# Mutations at the interface of a nanobody and a Duganella Hpt domain

## The starting design

The starting design was a 120-residue nanobody modelled against a largely helical surface of an Hpt domain protein from Duganella. All structures were computed, and so was every judgment of whether a mutation helped or hurt binding. Residues are numbered sequentially along each chain, without an antibody numbering scheme.

Target: MSHYRYQSIDPTVLMEAAGDHGTFITLSHTFLEHAPGLFSRLEQAFARRDYQAIAASSHALKGMAMLIGAATFSSELQRHESAARQGCALDAAQAELAPLLALVMREVTQSIVRAVPQN

Starting nanobody: QVQLVESGGGLVQAGGSLRLSCAASGSIFYIDIMGWYRQAPGKQREVVATSSNRDGIYYADSVKGRFTISRDNDKNTVDLQMNNLKPEDTADYYCRAFVFDQNGALALYWGQGTQVTVSS

Computed backbone of the complex, before any changes:
């Protein structure tokens, strides 16, 4: 029964946590709705070098990334969270987050379409 | 921390009714989804009903038309009105919620469960 392979997410992680189709859809929409705002807060925290805000925003976004099985994105967020808690910034790695989020958002959208019974 | 506490379970005759209630307390900014799950002895846990402010209400086919989920966002409660109960509805019923804290972190919580026994 396994199917489509995603590059940046693993929808089986969310389906296991959700336990039903409707919850899977709702949590996927929740990610699409809230992740951009969390990421914007993280970007602002990077610009201000606000380590407390970097850690908090990275932590929150990482939790959502883990829920949808975005292993690479969550691993990068963990690195930023850990560095910030030690008073450090990973300036070179910051630029990689936006394209990772964009890919994750695209694939979550695809996973919703494939999960909805249509025809 | 968030705690979910169920109430309203018990013993009821077939054809009867019960109302389950679940209250969420603790460090809550926003509850995304609340719902009811059940597990009969020797069986896997299954969804009964879920409520989401965005995407509406879902019911398992086995309970449609007999059970009604309702949610009070001011009290952070979710209720399950169970009518026309059947012996196969006998199970432990669990409340579940996905909750945001003030920093935007989303976490899953389960209640301790409440027993419903439907006798024929």
């Amino acid at each position: 029964m396994s199917h489509y392979r995603y590059q940046s997410i693993d929808p089986t992680v969310l389906m296991e946590a959700a336990g039903d189709h409707g919850t899977f859809i709702t949590l996927s929409h929740t990610f699409l709705e809230h992740a951009p705002g969390l990421f914007s807060r993280l970007e602002q925290a990077f610009a201000r070098r606000d380590y407390q805000a970097i850690a908090a925003s990275s932590h929150a976004l990482k939790g959502m990334a883990m829920l949808i099985g975005a292993a690479t994105f969550s691993s990068e967020l963990q690195r930023h969270e850990s560095a910030a808690r030690q008073g450090c910034a990973l300036d070179a790695a910051q630029a990689e987050l936006a394209p990772l989020l964009a890919l994750v958002m695209r694939e979550v959208t695809q996973s919703i379409v494939r999960a909805v019974p249509q025809n | 921390q968030v705690q979910l506490v169920e109430s309203g379970g018990g013993l009821v005759q077939a054809g009867g009714s019960l109302r389950l209630s679940c209250a969420a307390s603790g460090s809550i900014f926003y509850i995304d989804i609340m719902g009811w799950y059940r597990q009969a002895p020797g069986k896997q846990r299954e969804v009964v009903a879920t409520s989401s402010n965005r995407d509406g209400i879902y019911y398992a086919d086995s309970v449609k038309g007999r059970f009604t989920i309702s949610r009070d966002n001011d009290k952070n409660t979710v209720d399950l009105q169970m009518n026309n109960l059947k012996p196969e509805d006998t199970a432990d019923y669990y409340c579940r919620a996905f909750v945001f804290d003030q920093n935007g972190a989303l976490a899953l919580y389960w209640g301790q469960g409440t027993q419903v026994t439907v006798s024929s």

The nanobody's CDR1 lay across target Thr26, Leu27 and Thr30, while CDR2 reached Thr26, His29 and Glu33. Framework residues Tyr37 and Val47 met target Asp20, as did Arg96 of CDR3. The rest of CDR3 extended over target Thr23 and Leu27 toward His34, Arg41, Ala60 and Met64.

Each round mutated the working design, the best nanobody up to that point, and was compared with it.

## The CDR3 contacts

Round 1 changed phenylalanine 98 to methionine and phenylalanine 100 to threonine. Phe98 had rested on target Thr23 and Leu27, and Phe100 on Thr30, His34 and Met64. The pair was predicted to weaken the interaction greatly. No reliable pose emerged, possibly because a flexible chain and a small polar group could not replace two broad rings.

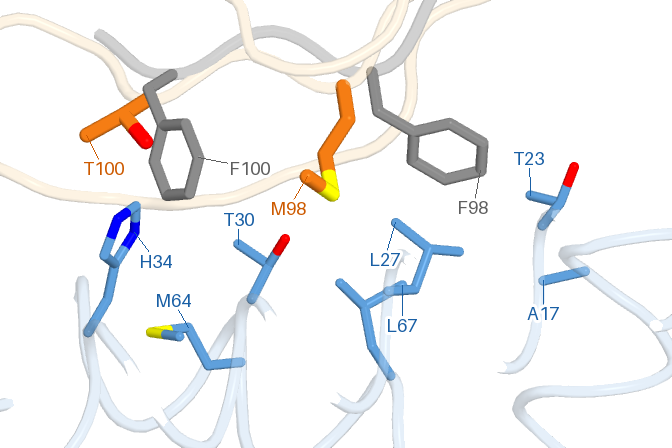
Phenylalanine 98 to methionine and phenylalanine 100 to threonine near target Leu27, Thr30 and Met64, with old side chains gray, new ones orange and target residues blue. In every panel, a dashed line is a polar contact in that particular model; the text follows the consensus of the predictions, so the two can differ.

Round 2 changed alanine 105, which sat against target Ala60, to valine. The variant was predicted to associate far more readily, and it became the working design. Val105 stayed on Ala60, where its compact, branched side chain probably fitted more snugly. The gain came despite the loss of a hydrogen bond from the nanobody's Asn103 backbone to target Arg41.

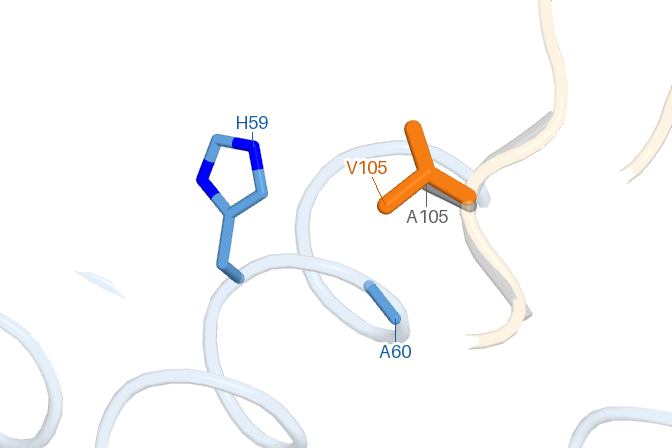
Alanine 105 to valine beside target His59 and Ala60.

## The central helix and its flanks

Round 3 changed aspartate 32 to asparagine and asparagine 103 to alanine. Asp32 had both hydrogen-bonded to and leaned on target Thr30, whereas Asn103 only grazed Leu38 and Ala60. Once these mutations were made, the modelled interaction was severely undermined. Asn32 kept the bond but not the packing, Ala103 merely brushed Ala60, and the nanobody's Asp55 lost a bond to target His29. The charge at position 32 may have mattered, although the mutations were not separated.

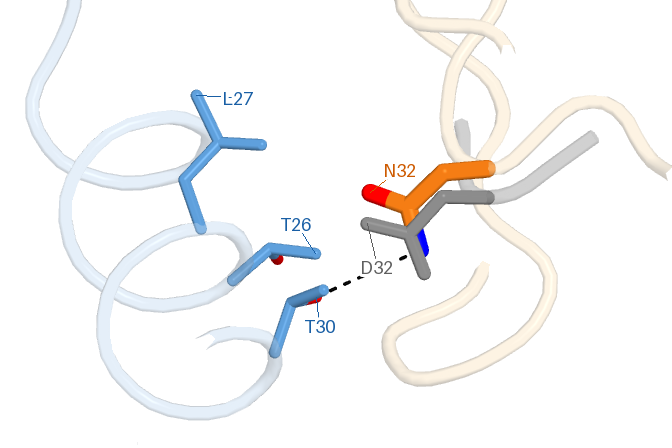
Aspartate 32 to asparagine near target Thr26, Leu27 and Thr30.

Round 4 changed aspartate 55 to alanine. This CDR2 residue had lain against target Thr26 and hydrogen-bonded to it and to His29. The variant was expected to bind much worse. Ala55 scarcely reached Thr26, and a methyl group cannot accept hydrogen bonds. New bonds from nanobody Tyr30 to target His34, and from Tyr37 to the backbone of target Ala18, apparently did not compensate.

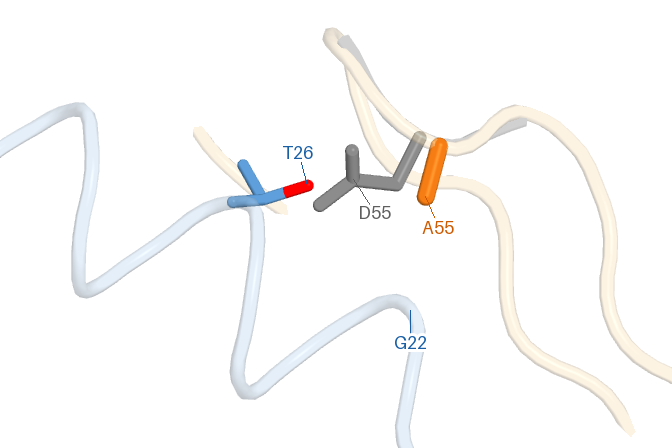
Aspartate 55 to alanine near target Gly22 and Thr26, with the old nanobody laid onto the new pose.

Round 5 changed arginine 54 to aspartate, tyrosine 58 to aspartate and alanine 107 to glycine. Only Arg54 had held steady contacts, lying on target His29 and forming a salt bridge with Glu33. The computed call was that binding went sharply down. None of the new residues engaged the target, and Asp55 lost its hold on target Thr26 and His29, although the Asn103 bond to Arg41 returned. Replacing the positive partner of Glu33 with a like charge was a plausible cause.

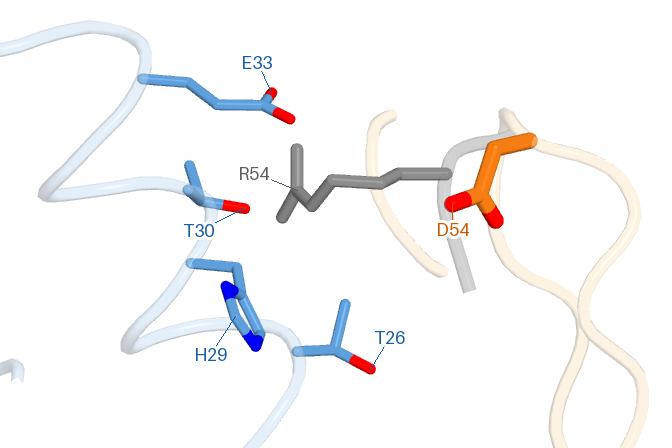
Arginine 54 to aspartate near target His29 and Glu33.

Round 6 changed serine 52 to alanine and leucine 106 to tyrosine. Ser52 had only skimmed target Thr26, and Leu106 had lightly touched Leu27, Thr30 and Leu67. With both in place, predicted binding fell. Ala52 remained marginal, while Tyr106 settled against all of leucine's neighbors and Met64. Nanobody Val47 and Tyr58 gained contacts near target Asp20, but Tyr37 lost its bond to that residue, and Asp32 and Asp55 lost packing. The larger ring may have won its contacts at the expense of the surrounding fit.

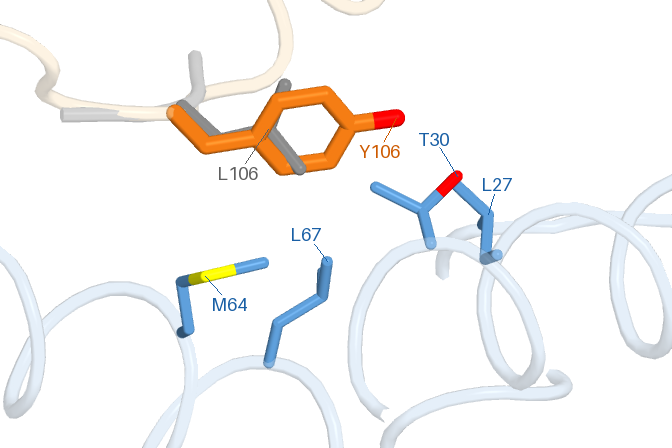
Leucine 106 to tyrosine among target Leu27, Thr30, Met64 and Leu67.

## The edges at Glu33, Ala60 and Asp20

Round 7 changed threonine 50 to asparagine, arginine 54 to tyrosine and valine 105 to phenylalanine. Thr50 had grazed target Thr23, Arg54 had engaged His29 and Glu33, and Val105 had rested on Ala60. The combination was predicted to weaken the interaction drastically. The model could not place the nanobody with confidence. Tyrosine cannot form the salt bridge, and phenylalanine may have been too large beside Ala60.

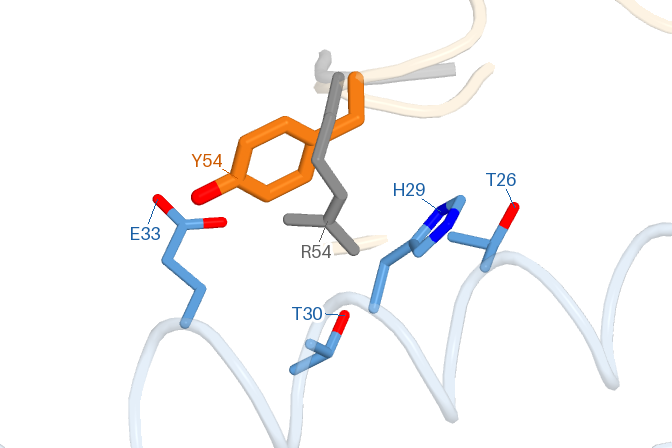
Arginine 54 to tyrosine near target His29 and Glu33, with the variant laid onto the earlier design's pose.

Round 8 changed valine 105, the partner of target Ala60, to leucine. This variant was computed to associate far less readily than the working design. Leu105 made only glancing contact with target His59 and Ala60, and the restored bond from Asn103 to Arg41 did not rescue it. Since valine outperformed both alanine and leucine, the site seemed to select for a particular size and shape.

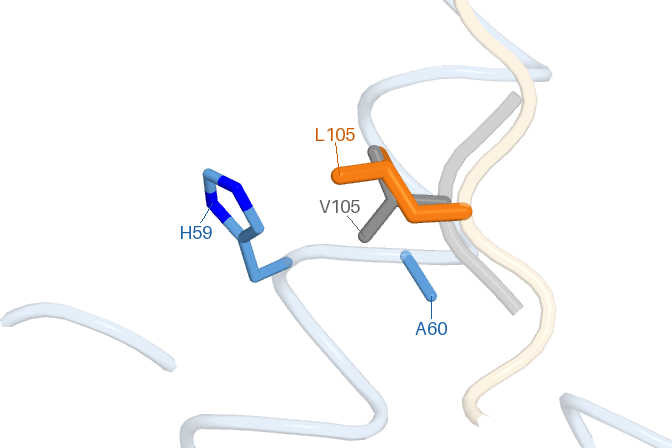
Valine 105 to leucine beside target His59 and Ala60.

Round 9 changed aspartate 55 to asparagine, arginine 96 to lysine and phenylalanine 98 to tyrosine. Asp55 had bonded to target Thr26 and His29, and Phe98 had covered Thr23 and Leu27. Arg96 had formed a salt bridge with Asp20 and bonds to Thr23 and the Ala18 backbone. Once all three were made, the predicted interaction was badly undermined, and no dependable pose remained. Each mutation looked conservative, but together they removed a charge, gave up arginine's spread of hydrogen-bond donors and put a hydroxyl near a nonpolar surface.

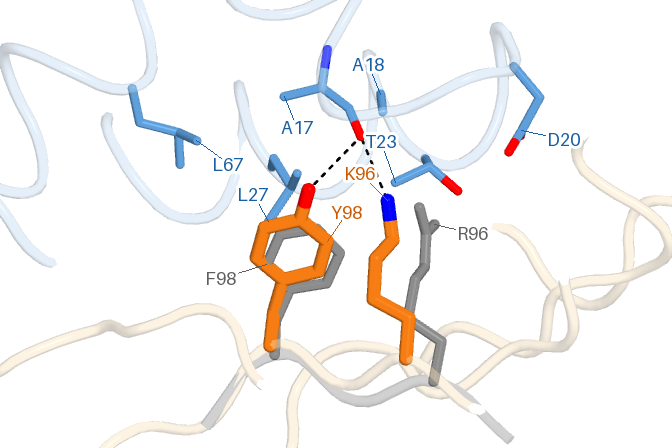
Phenylalanine 98 to tyrosine and arginine 96 to lysine near target Ala18, Asp20, Thr23 and Leu27.

## Around Thr26, Leu27 and Thr30

Round 10 changed arginine 54 to glycine, aspartate 55 to glycine and glycine 56 to arginine. The first two had gripped target Thr26, His29 and Glu33, while Gly56 had no lasting contact. The variant was expected to bind far worse. Its position on the target was uncertain, perhaps because the adjacent glycines removed the main contacts of CDR2 and loosened the loop.

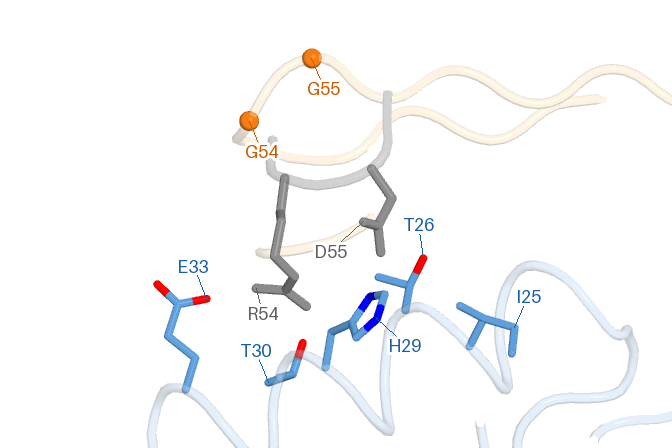
Arginine 54 and aspartate 55 to glycine near target Thr26, His29 and Glu33, with the variant laid onto the earlier design's pose.

Round 11 changed serine 52, which just reached target Thr26, to leucine. Here the prediction was that binding went steeply down. Leu52 pressed on target Gly22 and Thr23, and the pose shifted. Nanobody Tyr37 and Val47 lost contacts with target Asp20, and Asp55 lost its bond to Thr26. The branched, nonpolar side chain probably acted as a wedge.

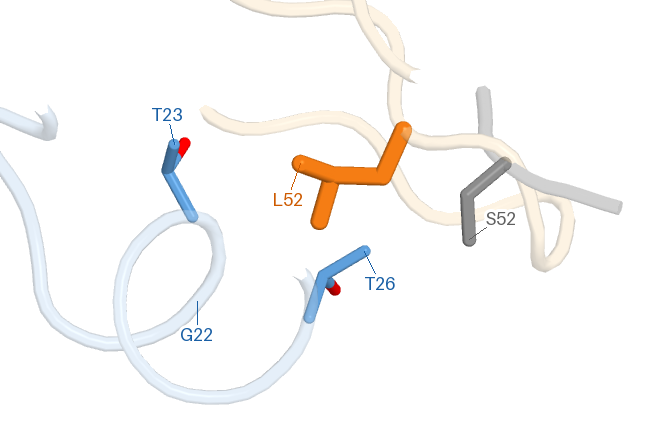
Serine 52 to leucine near target Gly22, Thr23 and Thr26.

Round 12 changed aspartate 32, the hydrogen-bond partner of target Thr30, to threonine. With this mutation in place, modelled binding fell. Thr32 only brushed target Thr26, Leu27 and Thr30, suggesting that its shorter reach could not sustain the bond. Nanobody Tyr30 gained packing on target His34, but Asp55 lost its bond to His29, as in round 3.

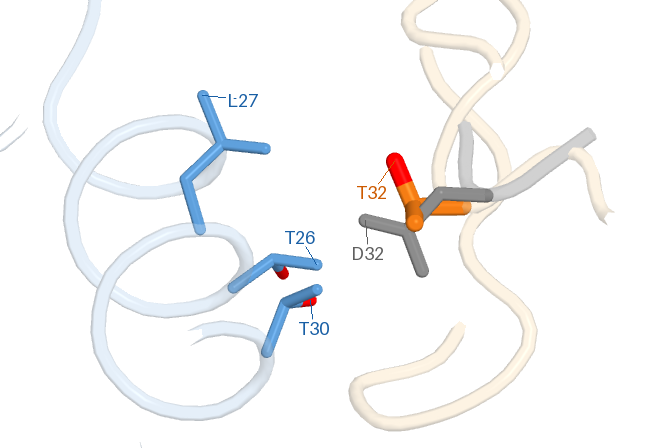
Aspartate 32 to threonine near target Thr26, Leu27 and Thr30.

Round 13 changed phenylalanine 98 to tryptophan and glycine 104 to aspartate. Phe98 had lain on target Thr23 and Leu27, and Gly104 had hardly touched Leu38 and Ala60. The pair was predicted to strengthen the interaction, and both were carried forward. Trp98 spanned target Ala17, Leu27 and Leu67, while Asp104 rested on Leu38 and formed a salt bridge with Arg41. Broader nonpolar coverage, the new charge pair or both could have accounted for the gain.

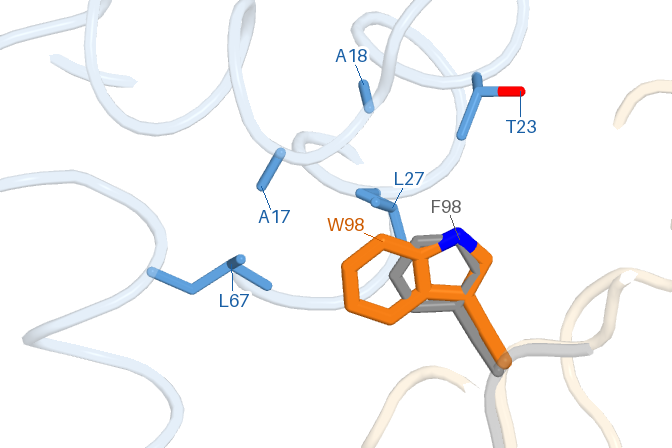
Phenylalanine 98 to tryptophan among target Ala17, Thr23, Leu27 and Leu67.

Round 14 changed serine 52 to lysine and aspartate 55 to glycine. Ser52 had grazed target Thr26, and Asp55 had bonded to Thr26 and His29. The variant was predicted to associate much less readily. Lys52 lay against Thr26, but Gly55 made no stable contact and the nanobody's Arg54 came away from target His29. Packing by lysine apparently could not replace the lost polar bonds.

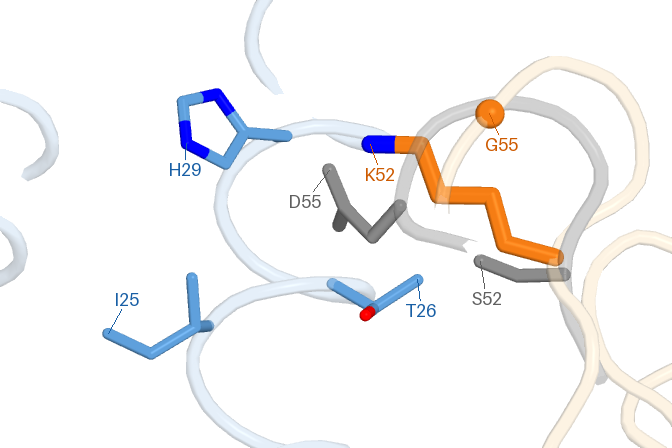
Serine 52 to lysine and aspartate 55 to glycine near target Thr26 and His29.

Round 15 changed phenylalanine 100 to tryptophan, valine 105 to threonine and leucine 106 to tyrosine. Phe100 had covered target Thr30, His34 and Met64, Val105 had met Ala60, and Leu106 had skimmed Leu27, Thr30 and Leu67. With these made, the computed interaction was deeply undermined. No credible pose was found. The enlarged rings may have competed for space, and threonine brought a polar group to a nonpolar contact.

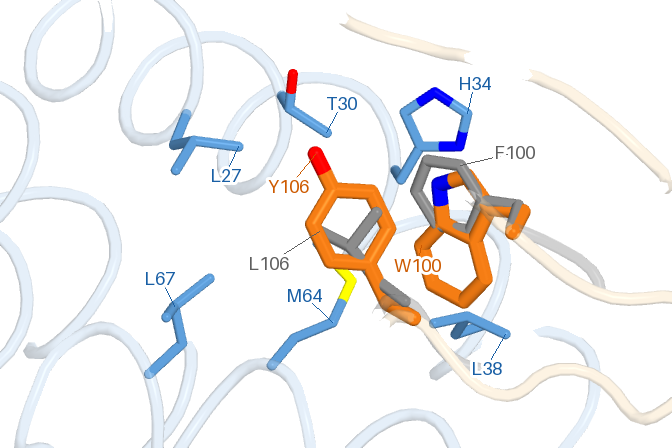
Phenylalanine 100 to tryptophan and leucine 106 to tyrosine near target Thr30, His34, Met64 and Leu67, with the variant laid onto the earlier design's pose.

Round 16 changed serine 52 to histidine, glycine 56 to arginine and leucine 108 to glutamine. Ser52 and Leu108 had only brushed target Thr26 and Ala17, respectively, and Gly56 had no steady partner. The variant was expected to bind better, and it became the working design. His52 packed on target Gly22 and Thr26, and both His52 and Arg56 hydrogen-bonded to Thr26, while Gln108 stayed peripheral. Asp55 released Thr26 and Arg54 left His29, but Tyr37 gained packing on target Asp20 and Arg96 a bond to the Ala17 backbone. Unlike the other replacements at position 52, histidine combined packing with a hydrogen bond, which may have helped, though no mutation here was tested alone.

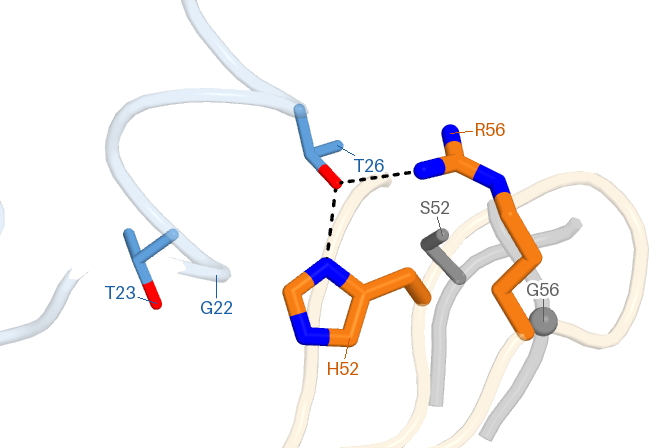
Serine 52 to histidine and glycine 56 to arginine near target Gly22, Thr23 and Thr26.

## The final design and the target's preferences

The best design overall carried His52, Arg56, Trp98, Asp104, Val105 and Gln108. It had a confidently modelled interface and was predicted to bind far better than the start.

Final nanobody: QVQLVESGGGLVQAGGSLRLSCAASGSIFYIDIMGWYRQAPGKQREVVATSHNRDRIYYADSVKGRFTISRDNDKNTVDLQMNNLKPEDTADYYCRAWVFDQNDVLAQYWGQGTQVTVSS

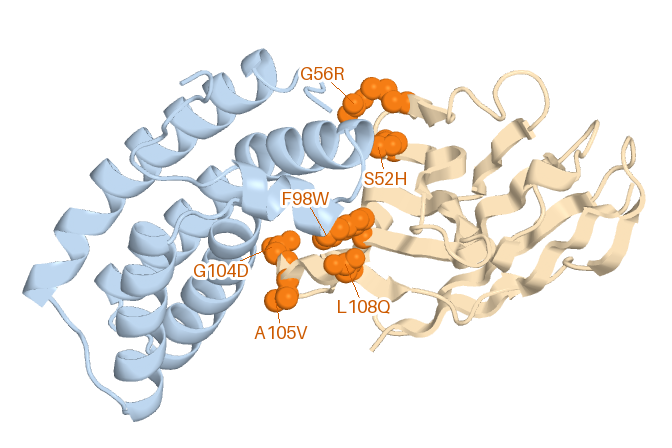
The whole final complex, with the target pale blue, the nanobody pale orange and side chains that differ from the start as orange spheres.

The predictions favored a nonpolar center, with Ile33 and Trp98 over target Leu27, Phe100 on Thr30 and His34, and a compact valine at position 105 against Ala60. Around it they favored matched polar groups: Asp32 for target Thr30, Arg54 for Glu33, Asp104 for Arg41, Tyr37 for Asp20, and Arg96 for the backbone of Ala17 and Ala18. Target Thr26 was best served by hydrogen-bonding partners, finally His52 and Arg56. Asp55 also appeared worth keeping, since every variant that replaced it fared far worse, although its own contacts later receded.

The predictions disfavored side chains larger than valine at position 105, leucine at 52 and threonine at 32. Variants that lost Arg54, replaced Phe100 or introduced Tyr106 also fared poorly, always alongside other mutations. Added contacts were generally unhelpful when they cost the nanobody its hold on target Asp20, Thr26 or Thr30.